# Designing a minibinder against a DUF374 domain-containing protein

The target is a DUF374 domain-containing protein from Alphaproteobacteria.

Target sequence: MKAKNIKINKMIKPYIKRIVKLKFFRNFLCFIAANYIRLVYYSSSWELIGFEDPSRYIDNKKPFIIAFWHGRLLMLPFVWDKKKLLHLLISRHNDGELISKTVKYFGLRSVRGSTKKGGAEALRNMVRFLRSGDWVGISPDGPHGPRMEASEGIAHVSRLANVPIFPIVYSSNKFKTLNTWDRFLIPFPFCKGVFIWGDEISPPKSSSENDIEFTRKRVELELNKISTLADKKFIKFSKKNNE

Starting binder: QKTKSEKFDEYFDKIAEDPSDPKTKKIRKIAKEIFNLLFGDDDGGDDDGVIKFLVILLYIFLEM

Folding the sequences together gives this model.
Amino acid sequence: MKAKNIKINKMIKPYIKRIVKLKFFRNFLCFIAANYIRLVYYSSSWELIGFEDPSRYIDNKKPFIIAFWHGRLLMLPFVWDKKKLLHLLISRHNDGELISKTVKYFGLRSVRGSTKKGGAEALRNMVRFLRSGDWVGISPDGPHGPRMEASEGIAHVSRLANVPIFPIVYSSNKFKTLNTWDRFLIPFPFCKGVFIWGDEISPPKSSSENDIEFTRKRVELELNKISTLADKKFIKFSKKNNE
Amino acid sequence: QKTKSEKFDEYFDKIAEDPSDPKTKKIRKIAKEIFNLLFGDDDGGDDDGVIKFLVILLYIFLEM
């Protein structure tokens, strides 16, 4: 019996060790990422612009949708009040699992969805969370772009939940941009940064194609406007001329 | 089909702002040495998300 148990342990132990090592390594990477985000925030100075209207909604327990470009996701954990639940729409792909684990360190929740499976269900779940008194975050150019072009999904969620959309962006004077489709912007520690909330965007008046398109276009234009404003605070003239 | 070393090269060249820049080439070399140390004997399956995440972390930390 004891020798038989030792033989079974020898057969299974390499697989268990491999599984535990992979899970530990994934958790470790998410922990490192979360602490990088904390380091950037607490080592840096941040200006907050345009929070007056969003703060009134939060103080009055009135939910809204946070809109952000996919490439401006990293610093979002620090624009949000931990006392209110925020649900982010995150891809079901492996990248999304790591992002979901990372934002959980900041008390953020995630709704997992994809364009092929669970996309409509994910949007319905976001409407349900909004109707229950929680907040949601949506990147209208995600998960696959094109970059800085809004899809209609955010307008449909806004209409069905009857809640406004507030755009948000961050930028800084020291950063690196990944050469990915979303130009993912990663601020360095010891920087000067800004958070800019855009103007309130009312829900579509109806489900008509024109009303949905109007709101979709307002989201896209407002996000692009505040992205330009945020980046201009830190752009040198020579760098600006080359963009 | 692709080795972990080939996946590293693919992801690093994809995410780096300018892969041909001499400073970036230095960072790539150091990042690849660290990556190989961490994944040397462990073939852990094909977790592309973990490899990509680690490549990004290495790139950012070495750029700092």
């Amino acid at each position: 019996m004891k020798a038989k148990n030792i033989k079974i342990n020898k057969m299974i132990k390499p697989y268990i060790k491999r599984i535990v090592k992979l899970k530990f390594f994934r958790n470790f990477l998410c922990f490192i990422a979360a602490n990088y985000i904390r380091l950037v925030y607490y080592s840096s100075s941040w200006e907050l612009i345009g929070f007056e209207d969003p703060s009134r909604y939060i103080d009055n327990k009135k939910p809204f949708i946070i809109a952000f470009w996919h490439g401006r996701l990293l610093m979002l954990p620090f624009v949000w009040d931990k006392k209110k639940l925020l649900h982010l729409l995150i891809s079901r792909h492996n990248d999304g699992e790591l992002i979901s684990k990372t934002v959980k360190y900041f008390g953020l929740r995630s709704v997992r969805g994809s364009t092929k499976k669970g996309g409509a269900e994910a949007l319905r779940n976001m409407v349900r969370f909004l109707r229950s008194g929680d907040w949601v975050g949506i990147s209208p150019d995600g998960p696959h772009g094109p970059r800085m072009e809004a899809s209609e999904g955010i307008a449909h969620v806004s209409r069905l939940a009857n809640v406004p959309i507030f755009p948000i962006v961050y930028s800084s004077n020291k950063f690196k941009t990944l050469n990915t489709w979303d130009r993912f912007l990663i601020p360095f520690p010891f920087c000067k940064g800004v958070f800019i909330w855009g103007d309130e965007i009312s829900p579509p008046k109806s489900s008509s194609e024109n009303d949905i398109e109007f709101t979709r276009k307002r989201v896209e234009l407002e996000l692009n406007k505040i992205s330009t404003l945020a980046d201009k605070k830190f752009i040198k003239f020579s760098k600006k001329n080359n963009e | 089909q692709k080795t972990k070393s080939e996946k590293f090269d693919e992801y690093f060249d994809k995410i780096a702002e300018d892969p041909s820049d001499p400073k970036t080439k230095k960072i790539r070399k150091i990042a690849k040495e660290i990556f190989n140390l961490l994944f040397g004997d462990d073939d852990g399956g094909d977790d592309d998300g973990v490899i990509k995440f680690l490549v990004i972390l290495l790139y950012i930390f070495l750029e700092m």

Every structure and binding outcome here comes from computation rather than from measurement at the bench.

## Around the target's K176

Step 1 is Y59L, in the binder's third helix, where the tyrosine rests against the target's K176 and L178. The swap is expected to lower affinity sharply. The variant has no reliable bound model, so there are no new contacts to inspect. Leucine is still hydrophobic, which suggests that this spot needs something more, perhaps the reach or flat face of a ring. The starting design remains the baseline.

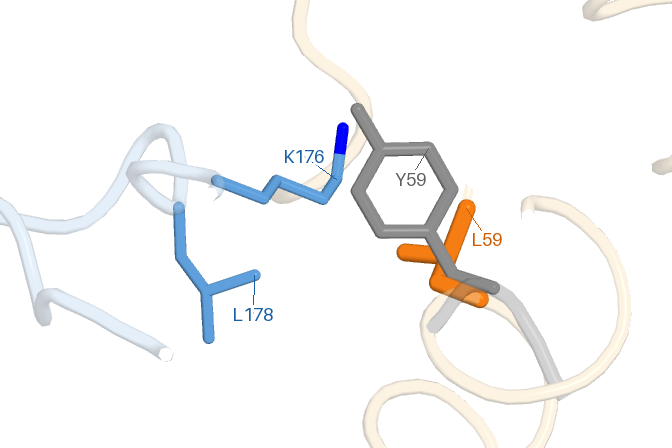
Y59L beside the target's K176 and L178, with the old side chain in gray, the new one in orange and target residues in blue. In every panel, a dashed line is a polar contact in that particular model; some don't hold up in repeat predictions, and the text doesn't count them.

Step 2 is E17D/L54F. The binder's E17, in a loop, lies along the target's K176 and forms a salt bridge with it, while L54, in the third helix, touches the target's F25 and L29. The pair is predicted to be unfavorable for binding and is dropped. D17 keeps the bridge but loses the packing, and F54 has the same partners as the leucine. New hydrogen bonds, from the binder's L38 backbone to the target's K21 and from its Y59 to K176, do not rescue the design. Either the shorter acid or the bulkier ring could be responsible.

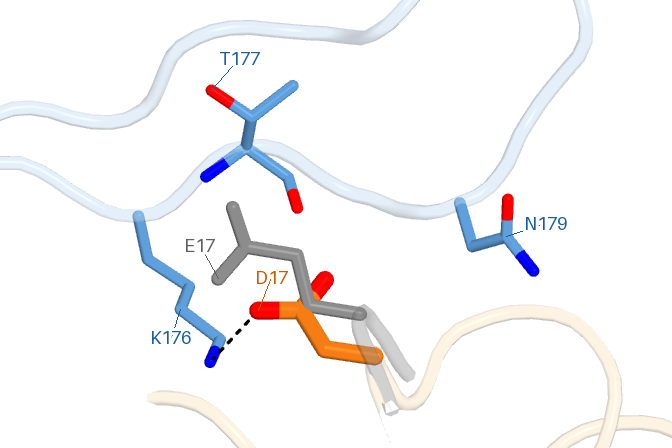
E17D with the target's K176, T177 and N179.

Step 3 is I60A, at a third-helix residue that meets the target's Y36, K176 and I186. Grafting it onto the baseline loosens the predicted grip, so I60 stays. Alanine still touches Y36 and I186 but no longer reaches K176, probably leaving the site underfilled. Elsewhere, the binder's K14 and L38 gain contacts with the target's N179 and F25, while its D47 loses a salt bridge to R26.

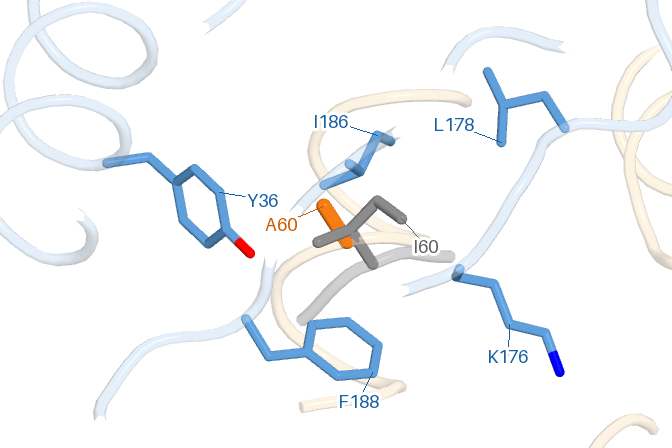
I60A among the target's Y36, K176, L178, I186 and F188.

## The target's helical face at F25 and L29

In step 4 the binder is changed by F53L, replacing a third-helix ring that contacts the target's L29, A33 and L98. What follows is a predicted enhancement of binding, and this becomes the baseline. Leucine keeps L29 and L98 and gives up A33. A lost contact does not explain a gain, though a smaller, more flexible side chain may let the helix settle more comfortably.

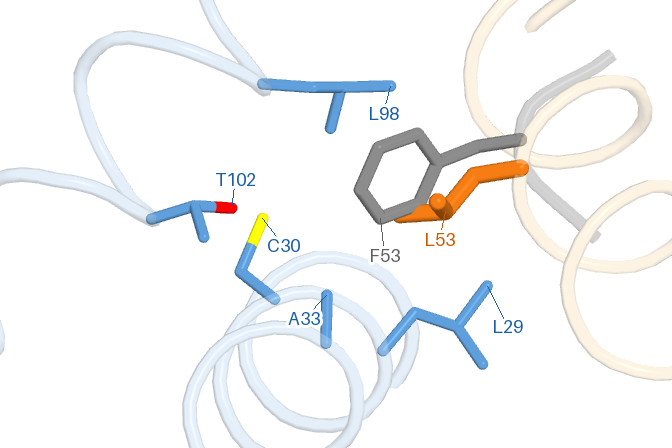
F53L with the target's L29, C30, A33, L98 and T102.

Step 5 is D13N/D42I. Neither aspartate, one in the binder's first helix and one in the loop after its second, has a lasting contact with the target. The modelled hold gets tighter, and both swaps join the baseline. N13 still has no steady partner, but I42 now nestles against the target's K21, L22 and F25. The binder's L38 also picks up F25, and its K14 backbone hydrogen-bonds to N179. Covering a greasy patch with isoleucine is the likely benefit, although this step cannot separate the two swaps.

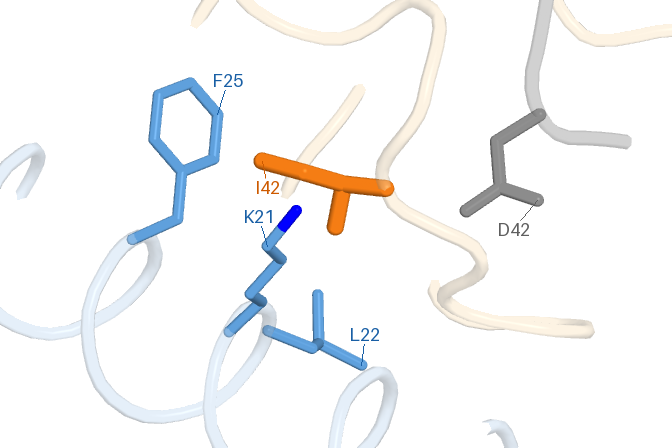
D42I near the target's K21, L22 and F25, with the old binder laid onto the new pose.

Step 6 is V50F, early in the third helix, where valine sits against the target's F25 and R26. This is expected to reduce affinity greatly and is set aside. No trustworthy complex emerges. One plausible reading is that the space is closely matched to valine, so a phenyl ring would push the helices apart.

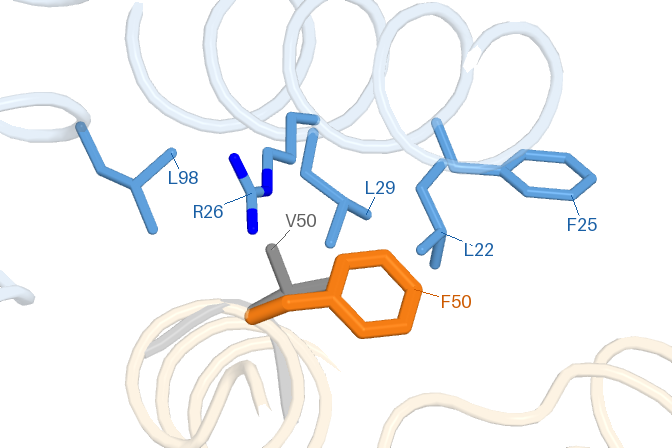
V50F with the target's L22, F25, R26, L29 and L98.

Step 7 is F39W/L57F. The binder's F39, in the second helix, touches the target's F25, and L57, in the third, touches I32 and A33. Together the swaps are highly unfavorable for predicted binding, and neither is kept. The variant cannot be placed on the target with confidence. Both swaps add bulk to the same hydrophobic face, so crowding is a reasonable guess, but neither can be singled out here.

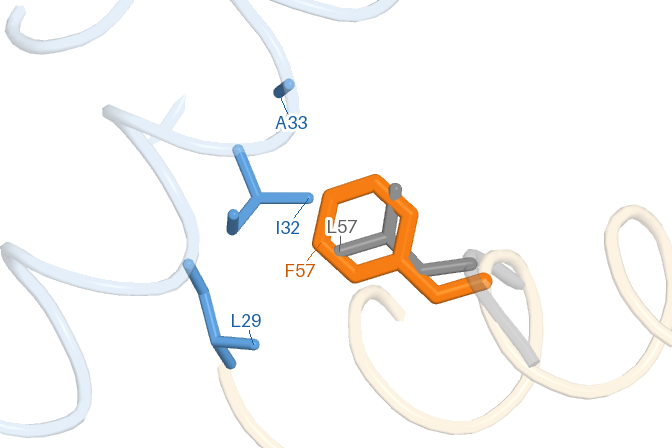
L57F next to the target's L29, I32 and A33.

## The ends of the third helix and the target's N179 loop

Step 8 is E63K, at the far end of the third helix. The glutamate leans on the target's K176 and F188 and forms a salt bridge with that lysine. Adding the swap to the baseline loosens its predicted grip dramatically, so E63 stays. The model finds no dependable binding position, probably because an attraction to K176 has become a repulsion between positive charges.

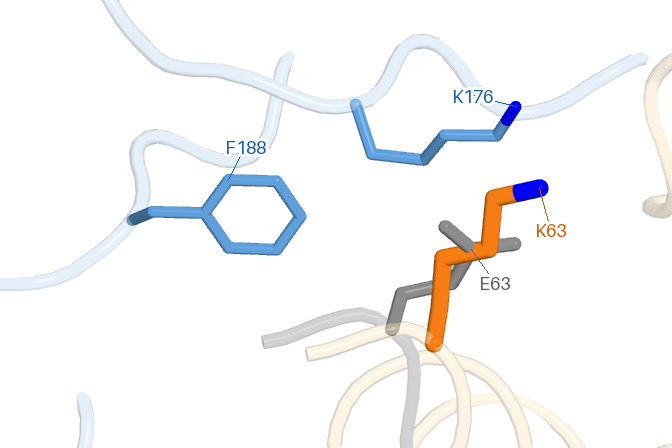
E63K facing the target's K176 and F188.

Step 9 changes the binder by V50A, again at the valine that meets the target's F25 and R26. The predicted result is severe impairment, and the swap is discarded. As with phenylalanine, there is no convincing complex. With both a larger and a smaller residue faring badly, the site appears to select for size and shape: alanine probably leaves a gap that valine fills.

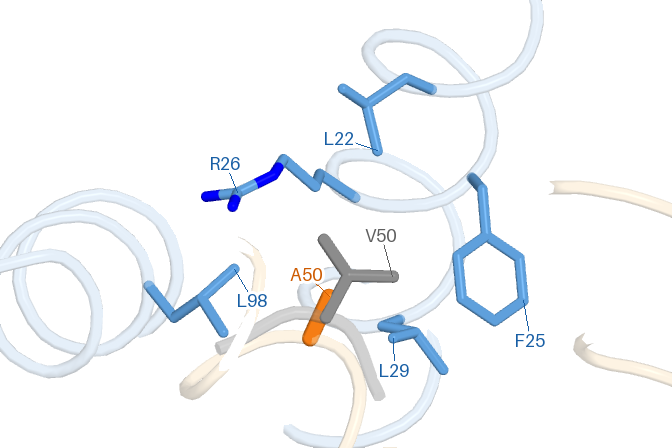
V50A with the target's L22, F25, R26, L29 and L98.

Step 10 is I15S, in the first helix. The binder's I15 makes a backbone-to-backbone hydrogen bond with the target's N179. The computed hold becomes far looser, and the baseline is unchanged. The bound arrangement is now too uncertain to interpret. Serine has the same backbone groups, so that bond alone cannot explain the loss. The isoleucine side chain may help hold this segment in position.

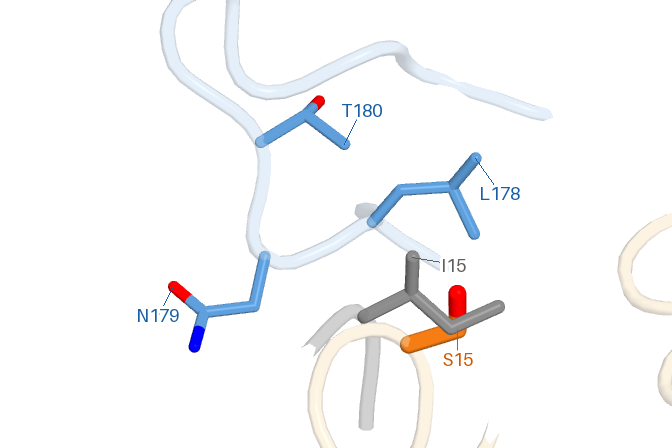
I15S beside the target's L178, N179 and T180.

Step 11 is A16V, at the neighboring loop residue, which only grazes the target's N179. The swap is expected to raise affinity and is carried forward. Valine also just brushes N179, but next door the binder's E17 moves its salt bridge from the target's K176 to R183. A branched side chain restricts the backbone and may reposition the loop, though the contacts do not establish why the design improves.

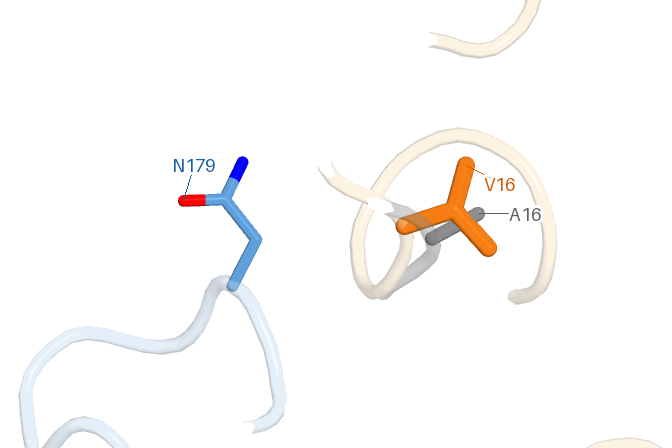
A16V next to the target's N179.

## The hydrophobic center and its flanking loops

Step 12 is L57W. In the current baseline, this leucine spans the target's L29, I32 and A33. The swap is strongly unfavorable for modelled binding and is not kept. Tryptophan retains I32 and A33 but loses L29, and the binder's L38 comes away from F25. The large ring probably props the surfaces apart. That would fit the earlier result with L57F, although that variant also carried F39W.

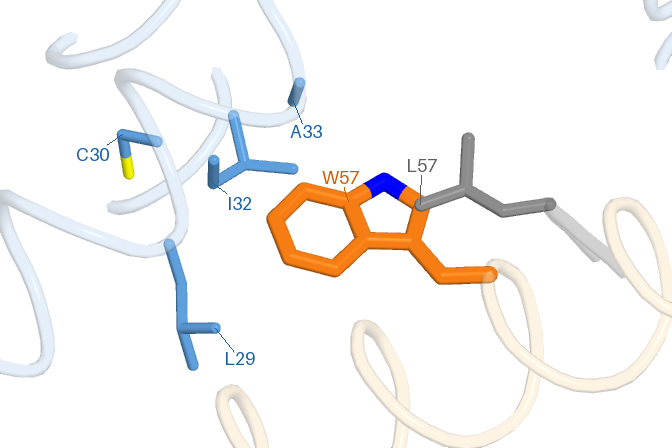
L57W with the target's L29, C30, I32 and A33.

Step 13 is I15L/I56K. The binder's I15 now touches the target's L178 as well as hydrogen-bonding to N179, and I56 reaches L178 from the third helix. Grafting in the pair weakens the predicted grip drastically, so both isoleucines remain. No credible pose results. Lysine would put a charge against a hydrophobic leucine, while L15 changes the branching at a position where serine also fared badly. Either or both could matter.

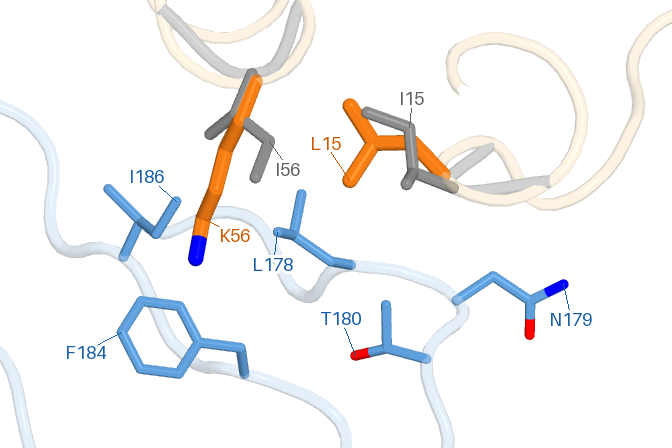
I15L/I56K near the target's L178, N179, T180, F184 and I186, with the variant laid onto the earlier design's pose.

Step 14 alters the binder by I42D, restoring the original aspartate where isoleucine now covers the target's L22 and F25. Binding is predicted to be impaired, and I42 is retained. Aspartate again finds no lasting partner. Because N13 is still present, this step isolates position 42 and supports the idea that its hydrophobic contact contributed to the gain in step 5. Whether N13 helps remains unknown.

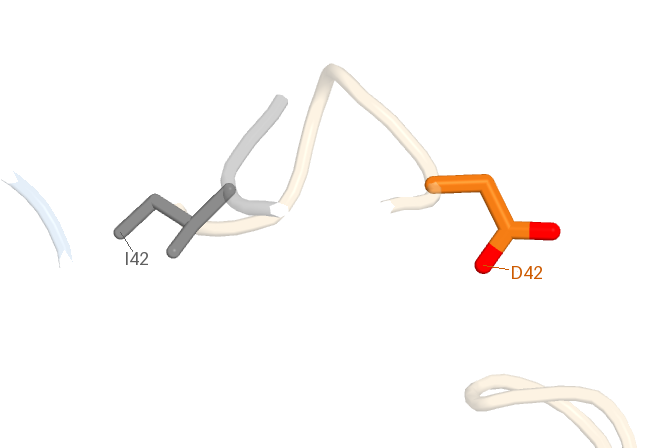
I42D with the old binder laid onto the new pose and no target residue close enough to be drawn.

Step 15 is F39W by itself, at a ring that now contacts the target's L22 and F25. The predicted hold is much looser, so the baseline keeps F39. The complex again cannot be modelled reliably. Tryptophan is likely too large for a spot that phenylalanine fits. It could account for the loss in step 7, leaving the effect of L57F alone unresolved.

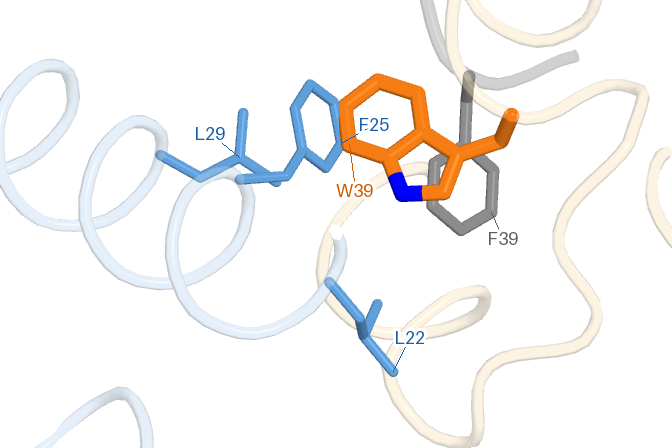
F39W near the target's L22, F25 and L29, with the variant laid onto the earlier design's pose.

Step 16 is E17Q, which removes the charge from the binder residue bridging to the target's R183. The swap is expected to leave affinity essentially intact, and the baseline keeps E17. Glutamine loses the bridge and only skims the target's T177 and N179. The ion pair therefore seems to add little, perhaps because water competes for it, and it is unlikely to be the whole explanation for the benefit of A16V.

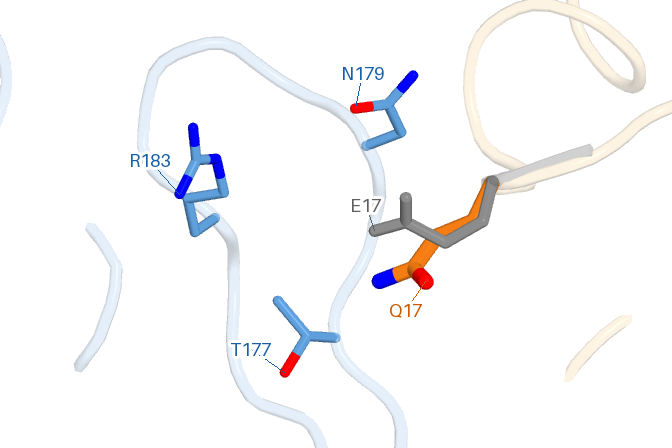
E17Q with the target's T177, N179 and R183.

## What this target wants from a binder

The best design is the one from step 11, carrying D13N/A16V/D42I/F53L. It has a confidently modelled interface and is predicted to bind far better than the starting binder.

Final binder: QKTKSEKFDEYFNKIVEDPSDPKTKKIRKIAKEIFNLLFGDIDGGDDDGVIKLLVILLYIFLEM

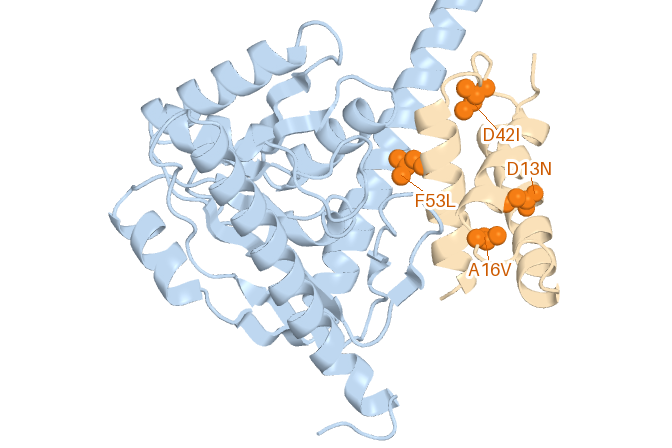
The final complex, with the target in pale blue, the binder in pale orange and the side chains that differ from the start as orange spheres.

The predictions favor closely fitted hydrophobic side chains along the target's helical face from L22 to Y36. The binder's third helix supplies most of them: valine at 50, leucine at 53, 54 and 57, and isoleucine at 60. F39 and I42 extend that coverage over the target's L22 and F25. Extra bulk at 39, 50 or 57 is disfavored, as is trimming 50 or 60 to alanine or returning 42 to aspartate.

Around the target's K176, L178 and N179, the models favor a binder with tyrosine at 59, glutamate at 63, isoleucine at 15 and valine at 16. I56 also lies against L178, though it was changed only as part of a pair. Charges appear to matter unequally: position 17 tolerates neutral glutamine, whereas a positive charge at 63, facing the target's K176, is one to avoid.